A phenylalanine flanked by an aspartate and a glutamate marked the site for a nanobody (VHH) on an acylphosphatase from an unclassified Helicobacter. All structures and binding outcomes described here were computed, and none was measured.

The target, possibly one domain of the protein: MTYHILATGKVQGVGFRNMTERLAKLLNLKGTVQNLENGQVEIYINADEKDLESLKASLFEGNSKSRLDKLDCKVIDDIDFEDFVVLR

The starting nanobody: QVQLVESGGGLVQAGGSLRLSCTASGYPVSLLDVAWYRQAPGKERELVAAIFTSGSKAYADSVKGRFTISRDNTKNTVSLQMDSLKPEDTAVYYCNARRQKPGSDAQETFWGQGTQVTVSS

The two are predicted to dock like this:
């Protein structure tokens, strides 16, 4: 399945996209992560439910600089990603 | 300013082909994440295909195998080759480009005006 995820909190300028990339690669997930102009981080991810829940839990644990307040996740029509890409 | 101009839309019979082009001005296309979106009447705008600065690509499952996105840096153009067209591909197709906003961690987004693709049965 493909999930569209919006992360809200202190998530820009704090290594959140790089952390997301590391977690996605550990789980062999493909997709994208990017900063939005409104301050959110947007994630598209190809995952099953088990891997999605693992990713979400690790994102909430965060790093020493980030604070994740909310993840809005929804299933969308499938997108085939070739790899995991951090969009700058 | 980055400006995007789409071309190549039109009317085609089912099973036919079209090639859409998105030409960027004001910035190298090789430094943009470029995508095609489409919107049919009464539906939400949906991603069709993307090509990232790395060269990596993404396709909606509904078009994979039929559509091919490509970038030509010498013409500053991203193209969408659309083969085996179906009536359900009928939509306005929009070029979208994104880059990191200068001096910021945030992205900056640009849209073209759209080009109509109509696939008749």
């Amino acid at each position: 399945m493909t999930y569209h995820i919006l992360a809200t909190g202190k998530v820009q300028g704090v290594g959140f996209r790089n952390m997301t990339e590391r977690l996605a690669k550990l789980l062999n997930l493909k997709g994208t992560v990017q900063n939005l102009e409104n301050g959110q981080v947007e994630i598209y991810i190809n995952a099953d439910e088990k891997d999605l829940e693992s990713l979400k839990a690790s994102l909430f644990e965060g790093n020493s600089k980030s604070r994740l307040d909310k993840l809005d996740c929804k299933v969308i029509d499938d997108i085939d990603f070739e790899d995991f890409v951090v969009l700058r | 300013q980055v400006q995007l101009v789409e071309s190549g839309g039109g009317l085609v019979q089912a099973g036919g082909s079209l090639r859409l082009s998105c030409t960027a001005s004001g910035y190298p296309v090789s430094l943009l994440d470029v995508a095609w979106y489409r919107q049919a009447p009464g539906k939400e705008r949906e991603l069709v295909a993307a090509i990232f600065t790395s060269g990596s690509k993404a396709y909606a499952d509904s078009v994979k195998g039929r559509f091919t996105i490509s970038r030509d840096n010498t013409k500053n153009t991203v193209s969408l080759q659309m083969d085996s067209l179906k009536p359900e591909d009928t939509a306005v197709y929009y070029c979208n480009a994104r880059r990191q906003k200068p001096g910021s961690d945030a992205q900056e987004t640009f849209w073209g005006q759209g080009t109509q693709v109509t696939v008749s049965s």

Residues were numbered sequentially along each chain, without an antibody scheme. The binder's CDR2 and nearby framework lay along target residues D78 to E82, including that phenylalanine, F81, while CDR3 reached Q34, N35 and R88. Each variant carried one or more swaps in the binder and was compared with the parent, the best design up to that point.

The first variant combined R98N and D105L in CDR3. R98 had hydrogen-bonded to and packed against target Q34 and formed a salt bridge with E42, while the backbone of D105 had hydrogen-bonded to N35. The variant was predicted to be a far poorer binder than the parent. It could not be placed reliably on the target, and neither swap could be singled out.

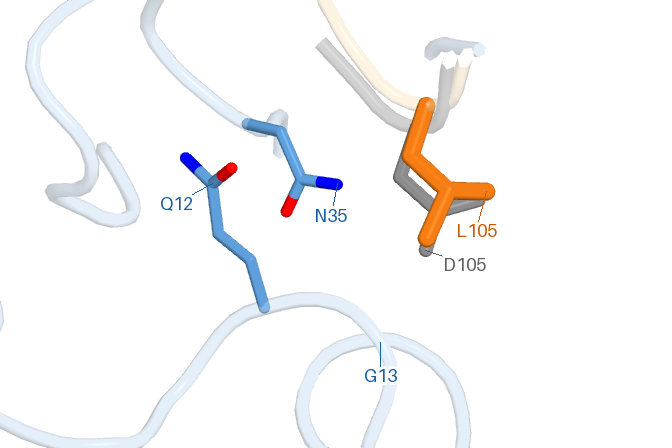
D105L overlaid on the parent's pose near target Q12, G13 and N35, with the old side chain gray, the new one orange and the target's residues blue. Here and below, any dashes link polar atoms that lie close in one sampled model; the text follows the consensus of the predictions, so the two can differ.

K57R and Y59L changed CDR2, where K57 and Y59 had made backbone hydrogen bonds to target E82 and D80, respectively. Relative to the parent, this pair was predicted to bind better, and it was carried forward. The backbone bonds survived, R57 added packing and a salt bridge with E82, and binder A106 now touched target E37. Arginine's longer reach toward the carboxylate plausibly helped, although the swaps were not separated.

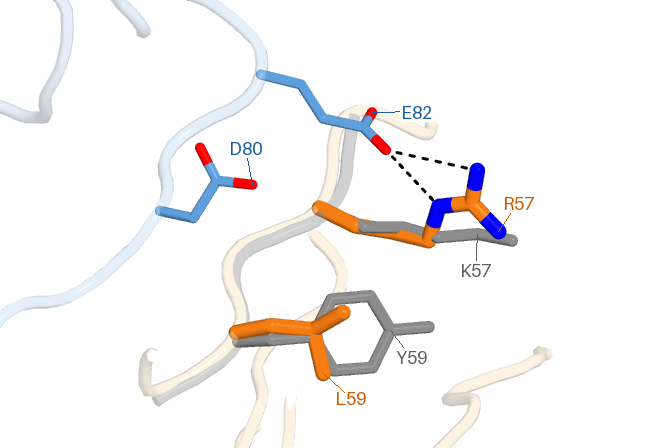
K57R and Y59L beside target D80 and E82.

A58G, L59P and E108I came next. In CDR2, A58 had packed against target F81 and L59 had paired with the backbone of D80; E108 in CDR3 had no steady partner. For predicted binding, the combination was strongly detrimental. No reliable pose emerged. Glycine removes the packing methyl group and proline lacks an amide hydrogen, so either might have disrupted the pairing.

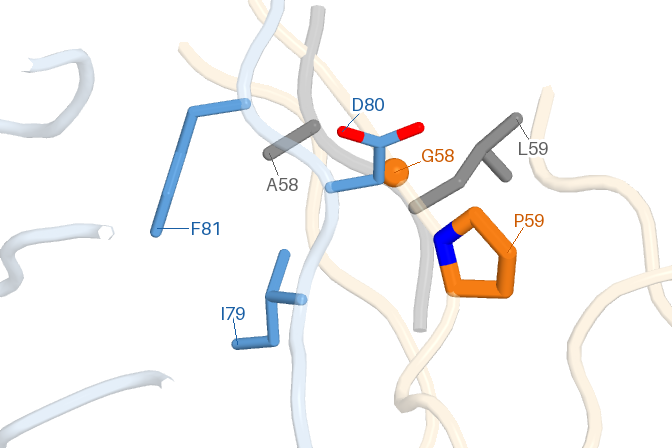
A58G and L59P beside target I79, D80 and F81.

S56H, R57S and D105A altered a serine that grazed target E82, D83 and V85, the arginine bridged to E82, and an aspartate hydrogen-bonded to G13 and N35. The result was modelled as a much weaker binder. Its position on the target was uncertain. Serine could not replace arginine's charge, but that was only one possible cause.

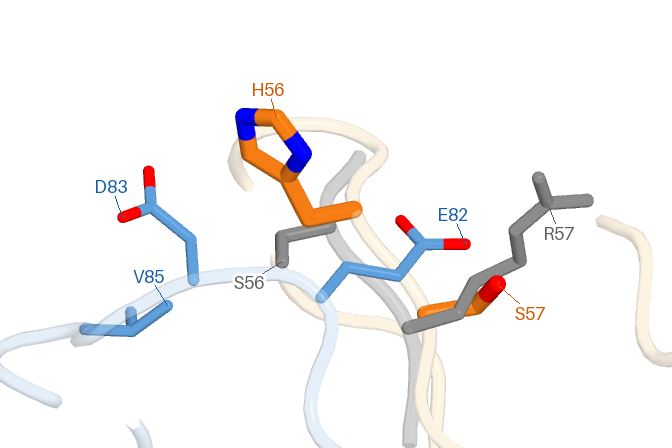
R57S and S56H overlaid on the parent's pose near target E82, D83 and V85.

P28S, F52Y and R98H touched all three CDRs. P28 had no steady contact, F52 had packed against target T32, V85 and L87, and R98 had engaged Q34 and E42. This variant was expected to bind better and became the parent. Y52 kept the same packing, H98 held Q34 without the E42 salt bridge, and binder Q107 gained a hydrogen bond to the backbone of target L87. Binder K64 and A106 lost their packing on D80 and E37. The E42 bridge thus appeared dispensable, though no single swap could take the credit.

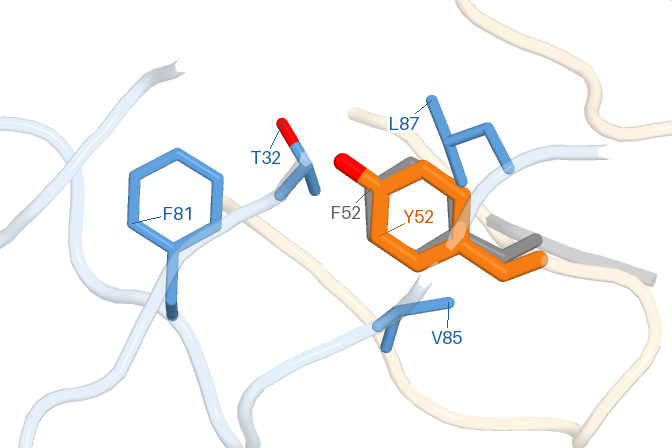
F52Y among target T32, F81, V85 and L87.

S56R replaced the small CDR2 residue at the edge of target E82, D83 and V85. The swap was predicted to be highly detrimental to binding. R56 nevertheless formed a salt bridge with D83 and packed against V85. Those contacts did not explain the loss; perhaps the position had little room for a larger side chain.

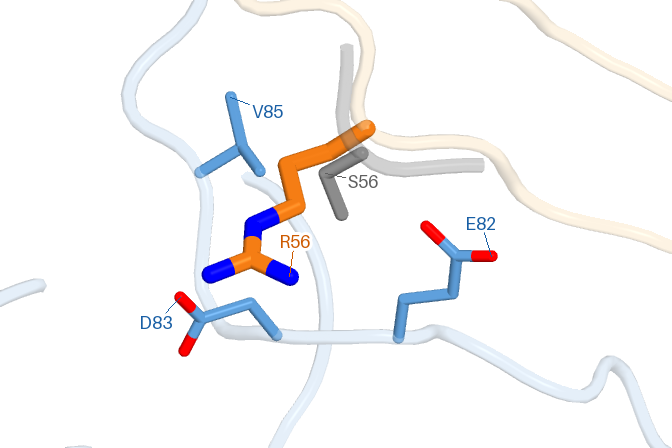
S56R beside target E82, D83 and V85.

Q107G removed a CDR3 side chain that had packed against target Q34, N35 and R88 and hydrogen-bonded to the backbone of L87. The variant was computed to be a better binder than the parent, and the swap was kept. G107 only brushed N35, L36 and E37, but binder H98 gained packing on L87 and Q100 a hydrogen bond to R17. Glycine's small size and flexibility may have let the rest of the loop settle more favorably.

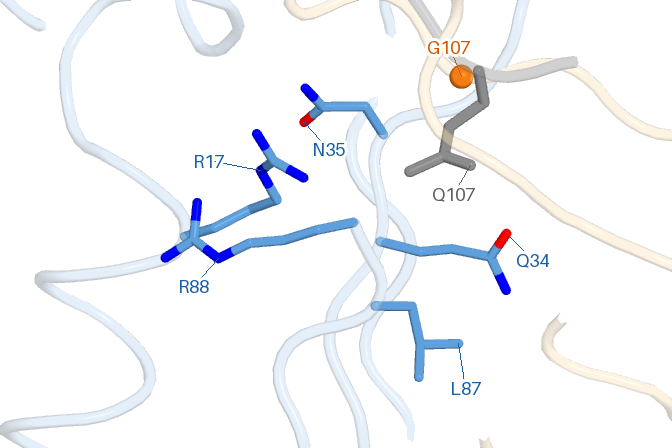
Q107G with target R17, Q34, N35, L87 and R88.

A58S and A106L changed the alanine on target F81 and a CDR3 alanine that skimmed Q12 and N35. Relative to the parent, the pair was predicted to bind far worse. S58 still met F81, and L106 packed against N35, L36 and E37. However, binder H98 lost its packing on Q34, Q100 its bond to R17, and D105 its packing on G13. The leucine may have displaced the loop, or the serine hydroxyl may have suited F81 poorly.

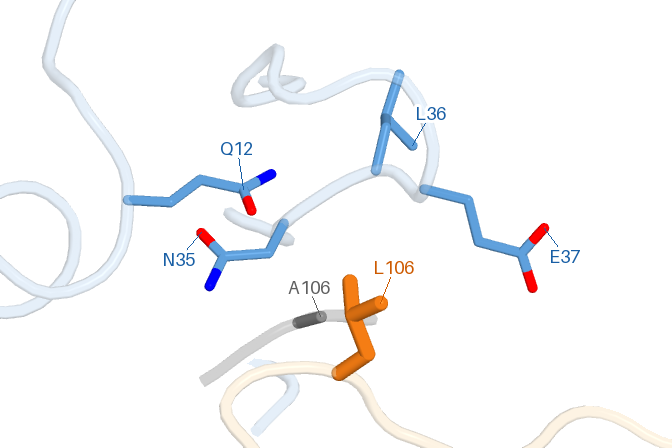
A106L beside target Q12, N35, L36 and E37.

S56I put a branched hydrocarbon where serine had lightly touched target E82, D83 and V85. Its predicted effect on binding was detrimental. I56 packed against D83 and V85, yet as with arginine, more contact brought no benefit, suggesting that this position preferred a small residue.

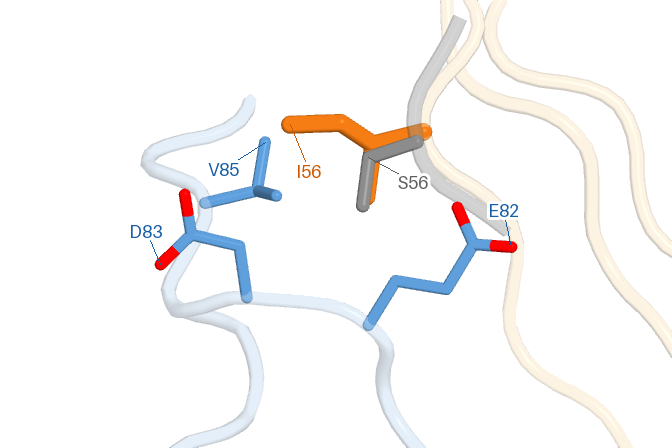
S56I beside target E82, D83 and V85.

A58E and D105H replaced the alanine against target F81 and the aspartate that met G13 and N35. This was modelled as a far poorer binder than the parent. The complex had no dependable pose. Glutamate would have brought bulk and negative charge to an already acidic stretch, although histidine could also have contributed.

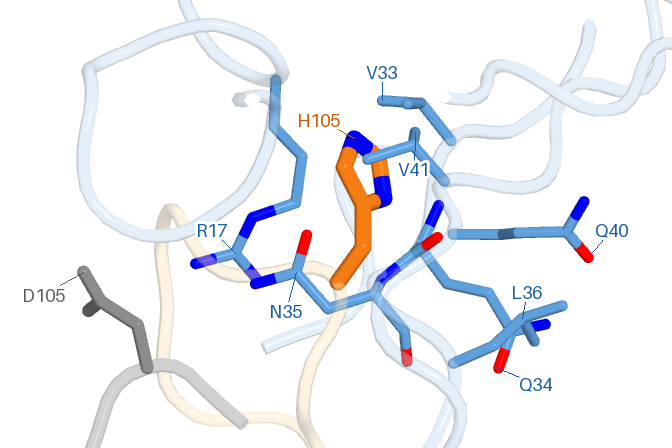
D105H overlaid on the parent's pose near target R17, Q34, N35 and L36.

D33W in CDR1 was combined with E108I and T109I in CDR3. D33 had packed against target L87, E108 had lain near the like-charged E37, and T109 had grazed E37. The variant was expected to bind much worse. W33 still touched L87, neither isoleucine found a steady partner, and binder D105 gained a salt bridge with R17. Meanwhile H98 lost its packing on Q34 and L87, and Q100 its bond to R17. Tryptophan may have crowded CDR3, outweighing any relief of charge repulsion.

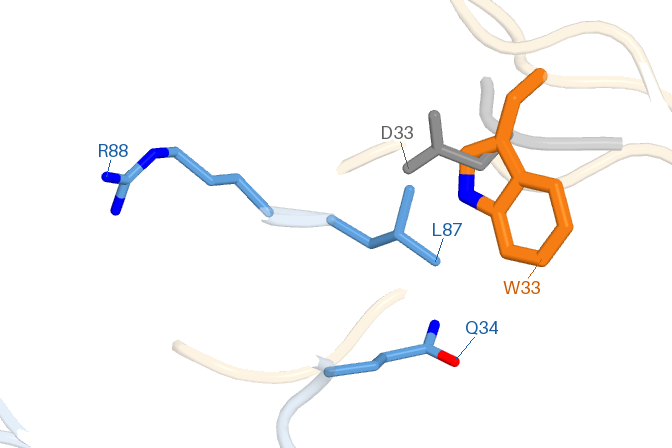
D33W beside target Q34, L87 and R88.

A58Y, on its own, replaced the methyl group against target F81 with an aromatic side chain. For predicted binding, it was severely detrimental. No credible pose was found, suggesting that a ring could not fit between the closely paired backbones.

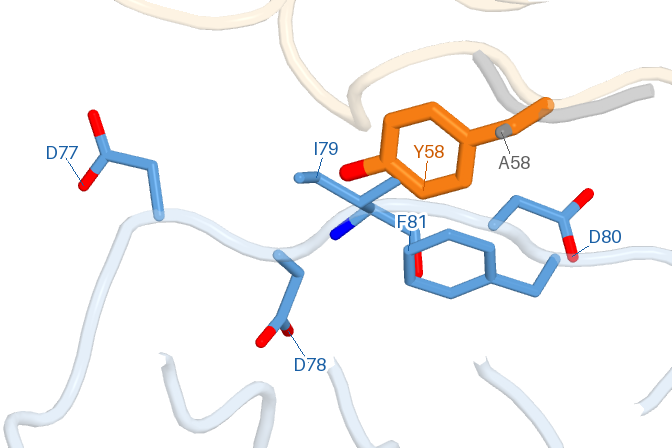
A58Y overlaid on the parent's pose along target D77 to F81.

R57L and A58Q changed the CDR2 neighbors that held target E82 and F81. The variant was computed to be a much poorer binder. It had no well-defined placement. Leucine could form no salt bridge and glutamine was considerably larger than alanine, so both were plausible causes.

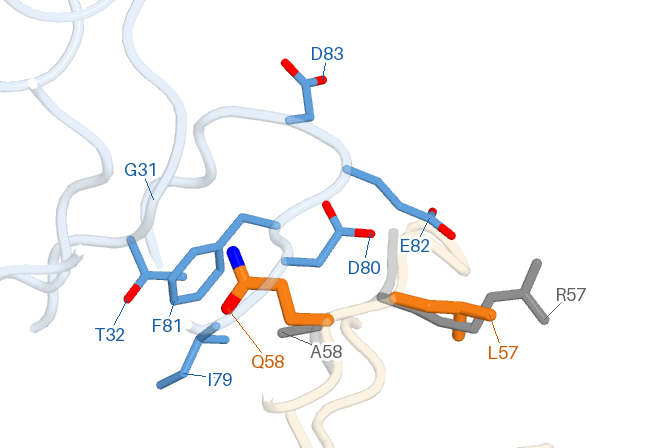
A58Q and R57L overlaid on the parent's pose near target T32, F81 and E82.

R57N, R99Y and E108N replaced the arginine bridged to target E82, a CDR3 arginine that grazed R88, and the glutamate near E37. Relative to the parent, the set was predicted to bind worse. N57 kept the backbone bonds to E82 but lost the packing and salt bridge, a possible source of the decline. Y99 still only grazed R88, and N108 had no steady contact. New contacts from binder L47 to target F81 and from D105 to R17 apparently did not compensate.

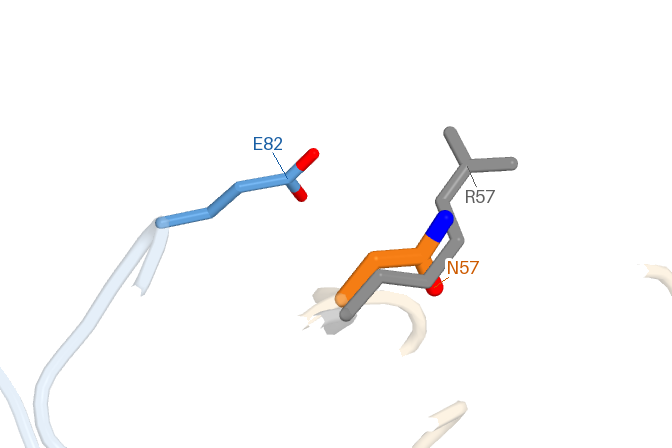
R57N beside target E82.

H98Y, Q100Y and A106S all lay in CDR3. H98 had hydrogen-bonded to target Q34 and packed against Q34, L87 and R88. Q100 had bonded to R17 and the backbone of R88, and A106 had brushed Q12 and N35. Together the swaps were predicted to be detrimental to binding. The tyrosines preserved the packing but none of those hydrogen bonds, S106 remained peripheral, and binder L47 gained contact with F81. The missing polar contacts were a likely explanation.

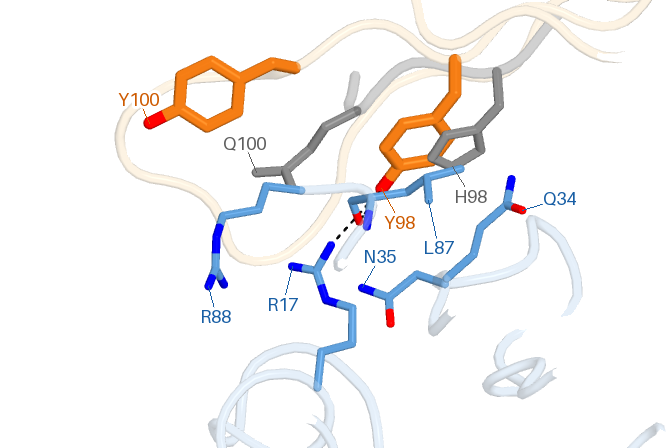
H98Y and Q100Y among target R17, Q34, N35, L87 and R88.

A58F set a purely hydrophobic ring where alanine had packed against target F81. It was predicted to make a far poorer binder than the parent. As with tyrosine, no reliable pose resulted, pointing to bulk rather than the hydroxyl group as the difficulty.

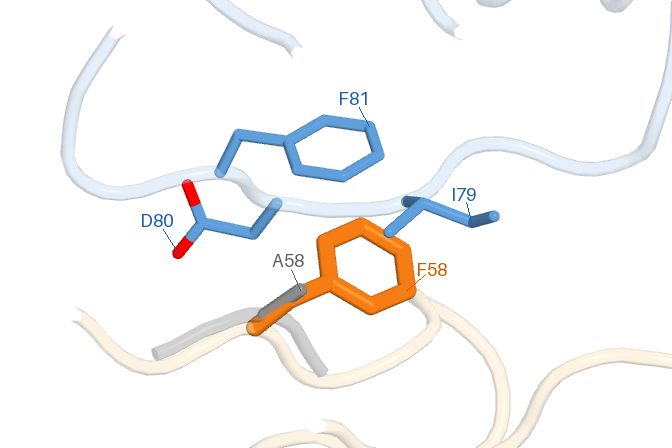
A58F overlaid on the parent's pose near target I79, D80 and F81.

L59Y and D105G restored the original tyrosine at the position paired with target D80 and removed the aspartate that packed on G13 and bonded to N35. This variant was expected to bind worse. Both positions kept their backbone bonds, and binder K101 and S104 gained backbone bonds to R88 and G13, with S104 also packing on G13. However, H98 lost Q34 and R57 its packing on E82, so the rearrangement seemed to cost more than it returned.

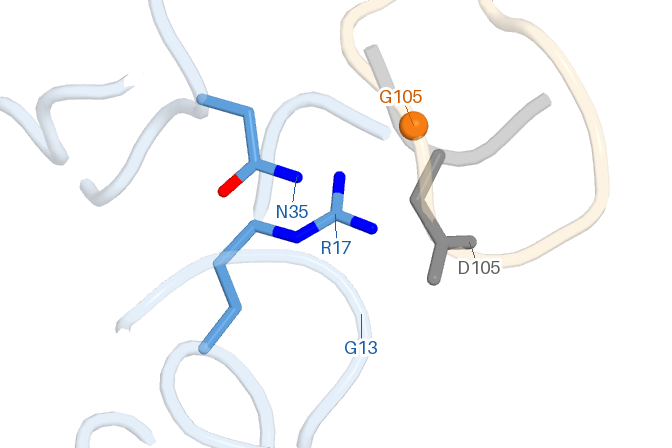
D105G beside target G13, R17 and N35.

The best design overall was the parent established by Q107G, which also carried P28S, F52Y, K57R, Y59L and R98H. It was predicted to bind far better than the starting nanobody, with moderate confidence in the modelled interface.

Its sequence: QVQLVESGGGLVQAGGSLRLSCTASGYSVSLLDVAWYRQAPGKERELVAAIYTSGSRALADSVKGRFTISRDNTKNTVSLQMDSLKPEDTAVYYCNAHRQKPGSDAGETFWGQGTQVTVSS

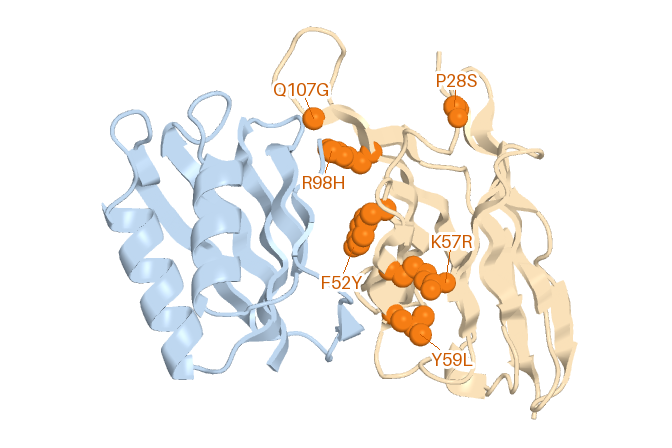
The whole final complex, with the target pale blue, the binder pale orange and side chains that differ from the start shown as orange spheres.

The predictions favored a binder that paired its backbone, through positions 57, 59 and 61, with target D78 to E82 and answered that stretch's charge with R57 on E82 and K64 on D80. Hydrophobic contact came from binder L47 on I79, a small alanine at 58 on F81, and an aromatic residue at 52 across T32, V85 and L87. In CDR3, the favored arrangement had hydrogen-bonding side chains at 98 and 100, with histidine on target Q34 and glutamine on R17 and R88, together with aspartate at 105 by G13 and N35 and glycine at 107.

The clearest things to avoid were larger residues at binder positions 56 and 58. Bulk at 33 or 106, loss of the positive charge at 57 and replacement of D105 were also disfavored, though only in combination with other swaps. In these models, an added contact was seldom worthwhile if it loosened CDR3's hold on target Q34 and R17.